# Fitting a nanobody to a helical site on a PaaX family regulator

A binding site that mixes exposed hydrophobic side chains with charged ones poses two problems at once: the binder has to cover the greasy surface without leaving nearby charges buried and unpaired. This was the task for a nanobody directed at a mostly helical site on a PaaX family transcriptional regulator C-terminal domain-containing protein from Actinomycetes. All structures and changes in binding described here were computed, not measured.

Target sequence: MQAGQARRVDPAGSAGEERDLIAQAWDLAAIRPLFTDFVERFAGLDPATDEDAFVARLRMVHAWRLVFDRDPRLPVEFLPPDWPGTAATDLFIDNWLTWYEAADRWWRGLCAG

Starting nanobody: QVKLEESGGGLVQAGGSLRLSCAASGSVDEILLMGWFRQAPGKEREFVADISIARGRTYYADSVKGRFTIYRDNYKNTVYLQMNSLKPEDTAVYYCNALDFYLPREYWGQGTQVTVSS

Numbering runs sequentially along each chain, with no antibody scheme. Each mutant was made from the running best, initially the starting nanobody, and compared with it.

## 1. L33I

Introducing L33I in CDR1 was predicted to lower binding to the target. L33 had rested against target I93, whereas the mutant could not be placed reliably. Isoleucine branches closer to the backbone, so shape may have mattered more than hydrophobicity. Leucine stayed.

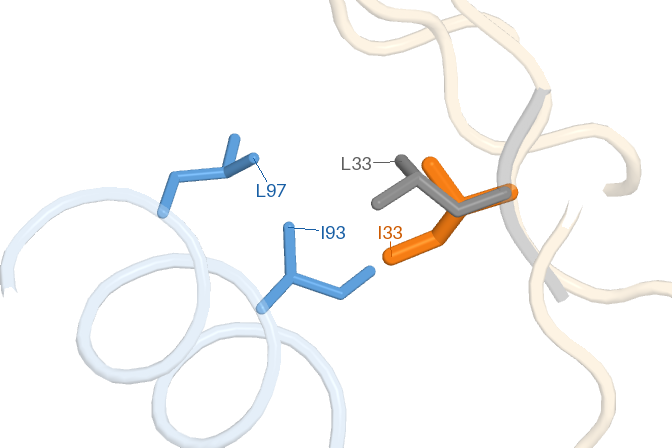
L33I is overlaid on the earlier design's pose, with the old side chain gray, the new one orange, and target I93 and L97 blue. Dashes in these pictures mark polar contacts in a single prediction; only those that persist from model to model count as bonds in the text.

## 2. Y59R

Due to Y59R in CDR2, the modelled interaction was undermined. The tyrosine had covered target I93 and L97, and with arginine no dependable binding mode emerged. A flexible, charged side chain was probably a poor replacement for a ring on this aliphatic surface, and Y59 was retained.

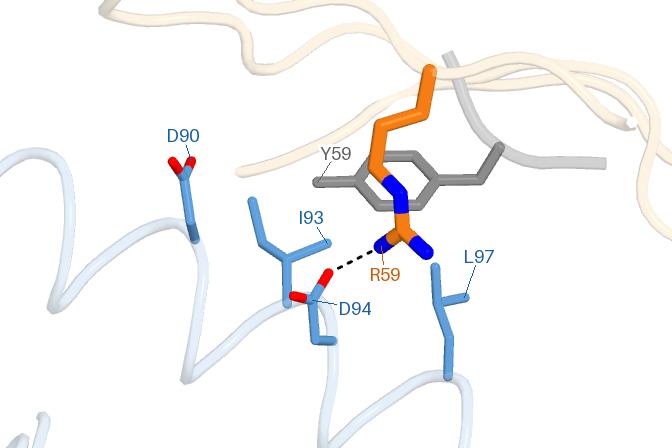
Y59R is shown with target D90, I93, D94 and L97.

## 3. P104V

Following P104V in CDR3, predicted binding was enhanced. Proline had contacted target V61, W64 and F92. Valine kept V61 and F92 but exchanged W64 for W96, while binder F101 lost its packing against target R73. Valine may have fitted this hydrophobic cluster better, or removing proline may have relaxed the loop. This mutant became the running best.

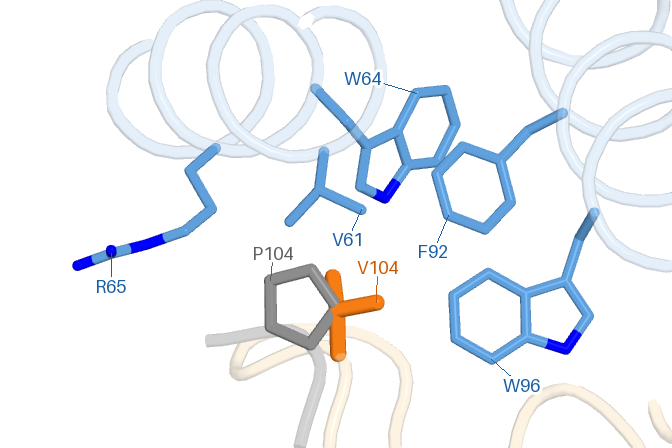
P104V is shown among target V61, W64, R65, F92 and W96.

## 4. R55Q

R55Q in CDR2 likely disfavored complex formation, according to the prediction. Arginine had lain against target T86 and D90, forming a salt bridge with the latter. Glutamine only grazed these residues and T89, and a backbone hydrogen bond between binder F47 and target E101 disappeared. Losing the ion pair and its surrounding packing was a plausible cause, and R55 stayed.

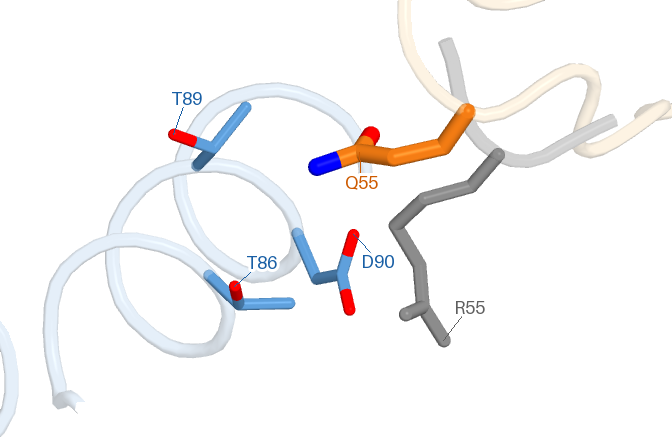
R55Q is shown beside target T86, T89 and D90.

## 5. L103T

Introducing L103T in CDR3 was predicted to raise binding. Leucine had made no lasting contact with the target, and threonine only brushed target R65. So faint a contact explained little, although a small polar residue may have suited a position where leucine had no target surface to cover. T103 joined V104 in the running best.

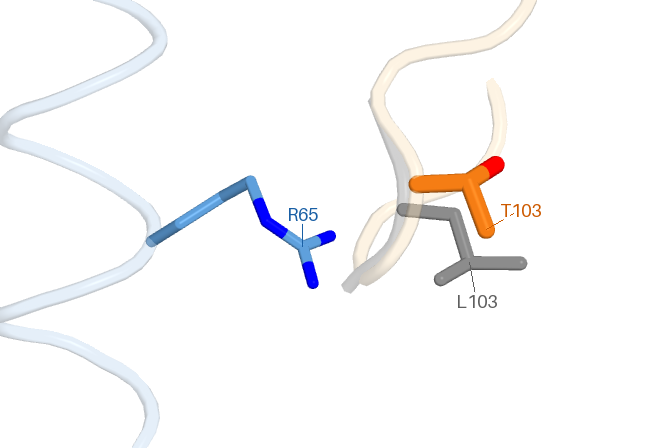
L103T is shown near target R65.

## 6. R105E

Due to R105E in the binder's CDR3, the computed interaction was reinforced. Neither side chain engaged the target steadily, but binder V104 gained packing against target W64. The benefit was therefore probably indirect, through loop shape or longer-range electrostatics. E105 was carried forward.

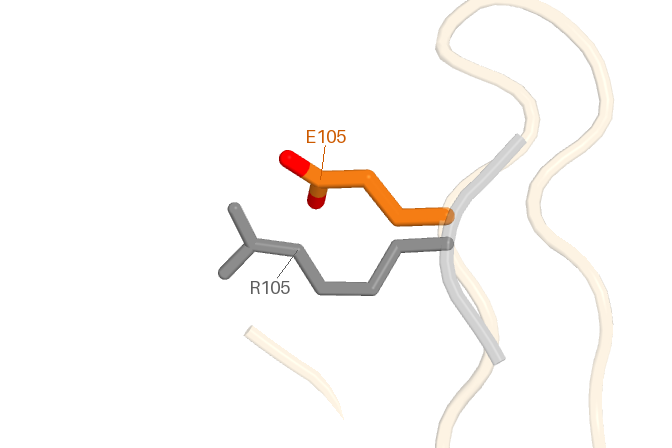
Binder substitution R105E is shown with no target residue close enough to be drawn.

## 7. F101M

Following F101M in CDR3, predicted binding was essentially unaltered. Methionine preserved the backbone hydrogen bond to target W64 and the contact with target F68, but gave up packing against W64. A flexible hydrophobic side chain thus seemed an adequate stand-in for the ring. With no clear gain, the running best kept F101.

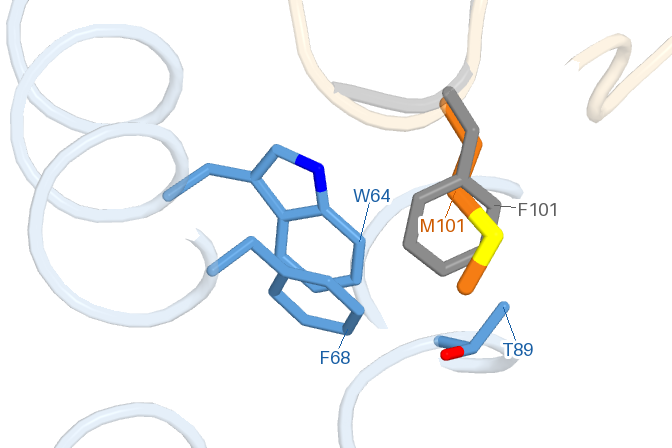
F101M is shown with target W64, F68 and T89.

## 8. R57S

R57S in CDR2 was predicted to strongly disfavor complex formation. Arginine had formed salt bridges with target D90 and D94, and the serine mutant's position on the target was uncertain. Short and neutral, serine presumably could neither reach these carboxylates nor offset their charge. The substitution was dropped.

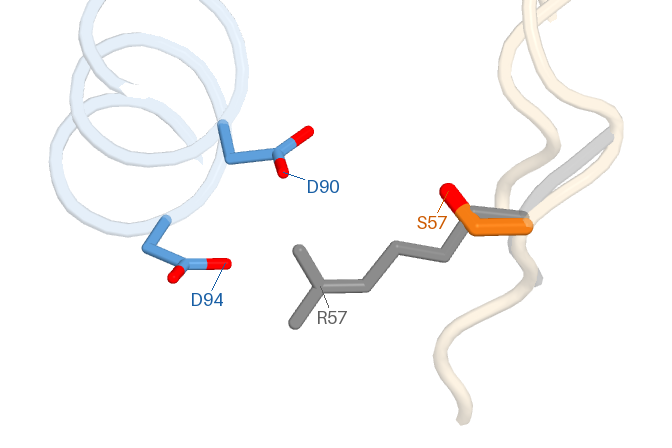
R57S is overlaid on the earlier design's pose beside target D90 and D94.

## 9. S52G

Introducing S52G in CDR2 was predicted to lower binding sharply. Serine had only skimmed target I93, and glycine made no persistent contact. Elsewhere, binder L33 gained packing against target L97, but binder E44 and V104 lost theirs against target R105 and W64, respectively. The salt bridge from binder R45 to target D104 also went.

The small local change did not explain so large a penalty. Glycine may have loosened CDR2 and shifted how the whole nanobody sat. S52 stayed.

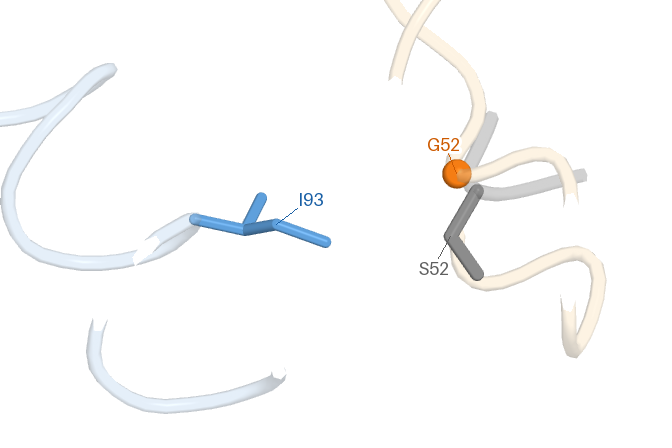
S52G is shown near target I93.

## 10. R57K

With R57K, the modelled interaction was largely undisturbed. The salt bridges to target D90 and D94 gave way to a glancing contact with D90, and binder R45 lost its bridge to target D104. Set beside R57S, this suggested that a long, positive side chain near the acidic pair mattered more than exact pairing. The running best kept R57.

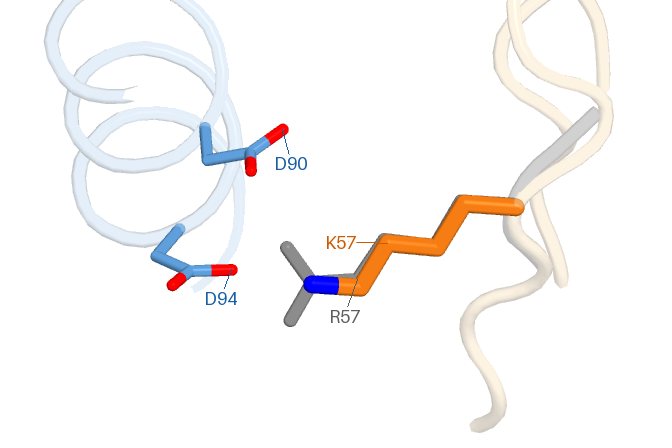
R57K is shown with target D90 and D94.

## 11. L99Y

Following L99Y in CDR3, predicted binding was greatly reduced. Leucine had sat against target W96, and the tyrosine mutant yielded no trustworthy arrangement of the complex. The larger, rigid ring may have been hard to accommodate among the target's aromatic residues, and it was not adopted.

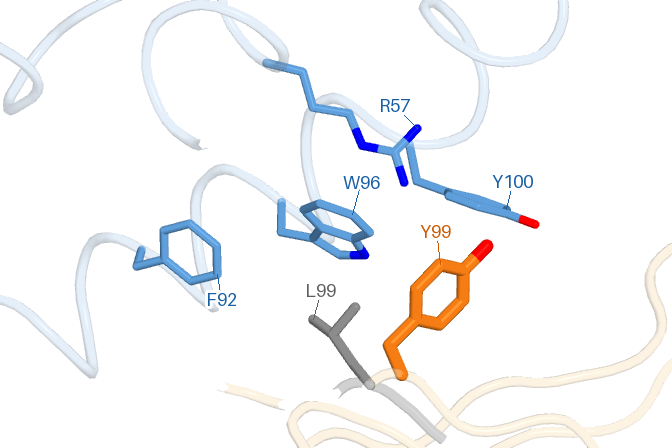
L99Y is shown with the target's F92, W96 and Y100.

## 12. R55S

R55S likely disfavored complex formation, and by a large computed margin. In the running best, arginine leaned on target T86 and paired with target D90, whereas serine scarcely reached D90. As with glutamine, the loss of both packing and the salt bridge offered an explanation. Arginine was kept.

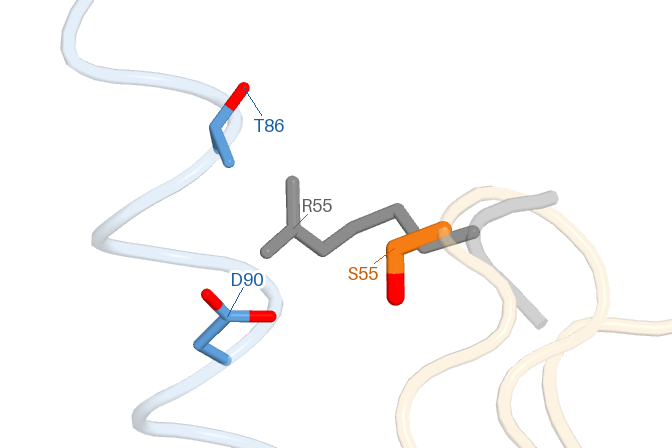
R55S is shown beside target T86 and D90.

## 13. Y102D

Introducing Y102D in CDR3 was predicted to lower binding substantially. Tyrosine had packed against target F68 and R73. Aspartate made only marginal contact with target R65 and R73, and binder V104 lost its packing against target W64. A negative charge near these arginines apparently could not replace the ring's broad surface, so Y102 remained.

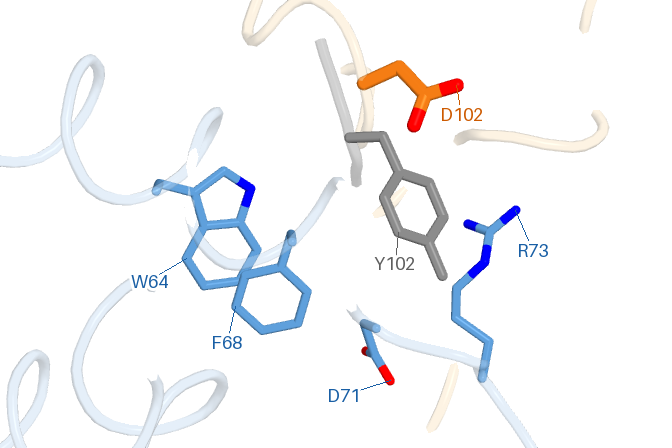
Y102D is shown with target W64, F68, D71 and R73.

## 14. F101Y

Due to F101Y, the predicted interaction was undermined. Tyrosine kept phenylalanine's contacts with target W64 and F68, adding packing against R73 and a hydrogen bond to D71. Elsewhere, binder E44 stopped packing against target R105.

These contacts did not readily explain the decline. One possibility was that stripping water from the hydroxyl and the carboxylate cost more than their new bond repaid. F101 stayed.

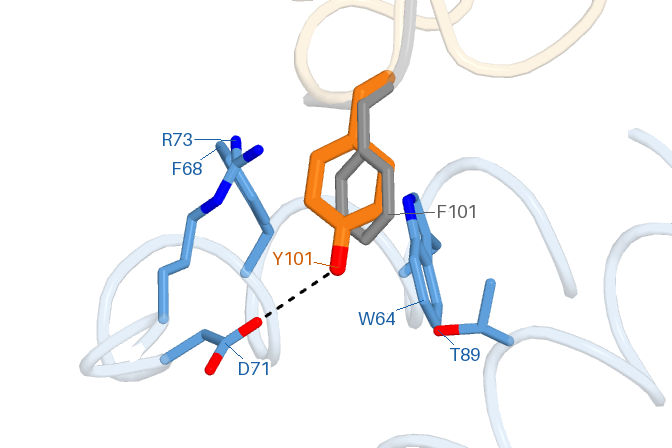
F101Y is shown among target W64, F68, D71, R73 and T89.

## 15. L99T

Following L99T, computed binding was severely reduced. Where leucine had met target W96, the threonine mutant could not be positioned with confidence. Since both a smaller polar residue and a larger aromatic one had fared poorly, this spot appeared to select for size as well as hydrophobicity. L99 was retained.

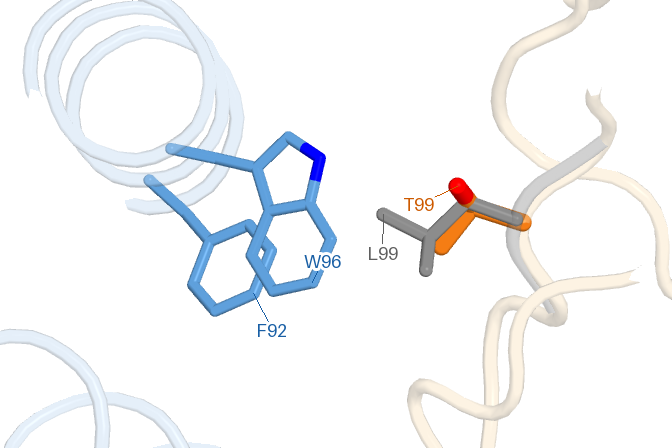
L99T is overlaid on the earlier design's pose near target F92 and W96.

## 16. R55K

R55K was predicted to heavily disfavor complex formation. Arginine's packing against target T86 dwindled to a light touch, and the salt bridge to target D90 vanished. Binder R45 also lost its bridge to target D104, and binder V104 its packing against target W64.

Glutamine, serine and lysine had all fallen short here, suggesting a need for arginine's reach and flat guanidinium group beyond charge alone. The running best was unchanged.

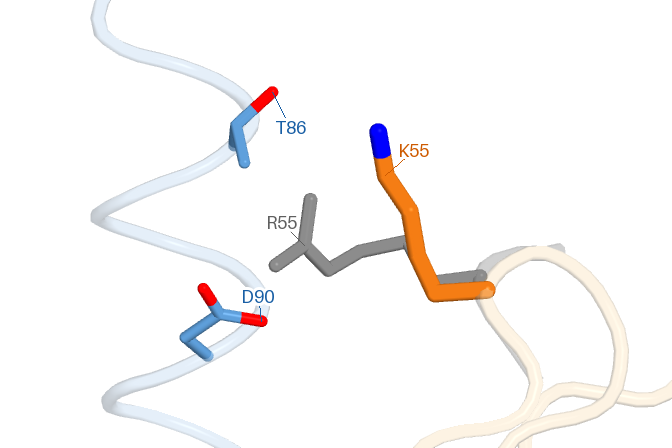
R55K is shown beside target T86 and D90.

## The resulting design and what the target favors

The overall best design combined P104V, L103T and R105E, and was predicted to bind far better than the starting nanobody. Its confidently modelled interface included a backbone hydrogen bond between binder T103 and target R65, and a salt bridge between binder E30 and target R73.

Final nanobody: QVKLEESGGGLVQAGGSLRLSCAASGSVDEILLMGWFRQAPGKEREFVADISIARGRTYYADSVKGRFTIYRDNYKNTVYLQMNSLKPEDTAVYYCNALDFYTVEEYWGQGTQVTVSS

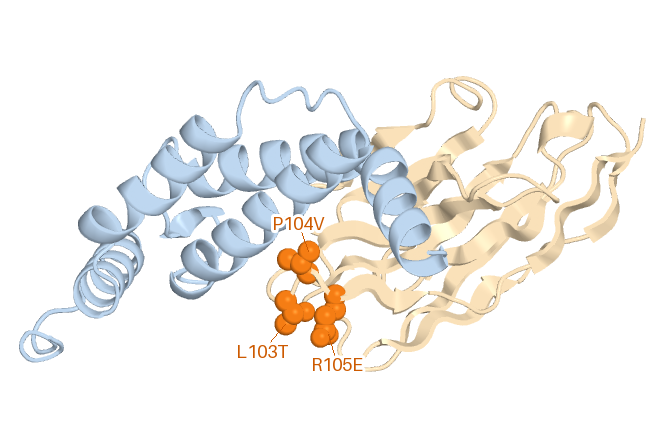
The whole final complex is shown with the target pale blue, the binder pale orange, and the side chains that differ from the start as orange spheres.

In CDR3, the predictions favor closely fitted hydrophobic side chains: leucine at 99 against target W96, tyrosine at 102 against target F68 and R73, and valine at 104 among target V61, W64, F92 and W96. Position 101 accepts phenylalanine or methionine. They also favor threonine at 103 and glutamate at 105, although neither packs against the target.

In the other loops, they favor binder L33 and Y59 over target I93, serine at 52, arginine at 55 facing target D90, and arginine or lysine at 57 near target D90 and D94. Binder F37, E106 and W108 surrounded target Y100, while binder E44 and R45 formed salt bridges, but these positions were never varied.

The predictions argue against glycine at 52, a short neutral residue at 57, lysine as a substitute for R55, and charged replacements for the contacting tyrosines. They also discourage reshaping the leucines at 33 and 99, or adding a hydroxyl at 101, even though it makes a new hydrogen bond.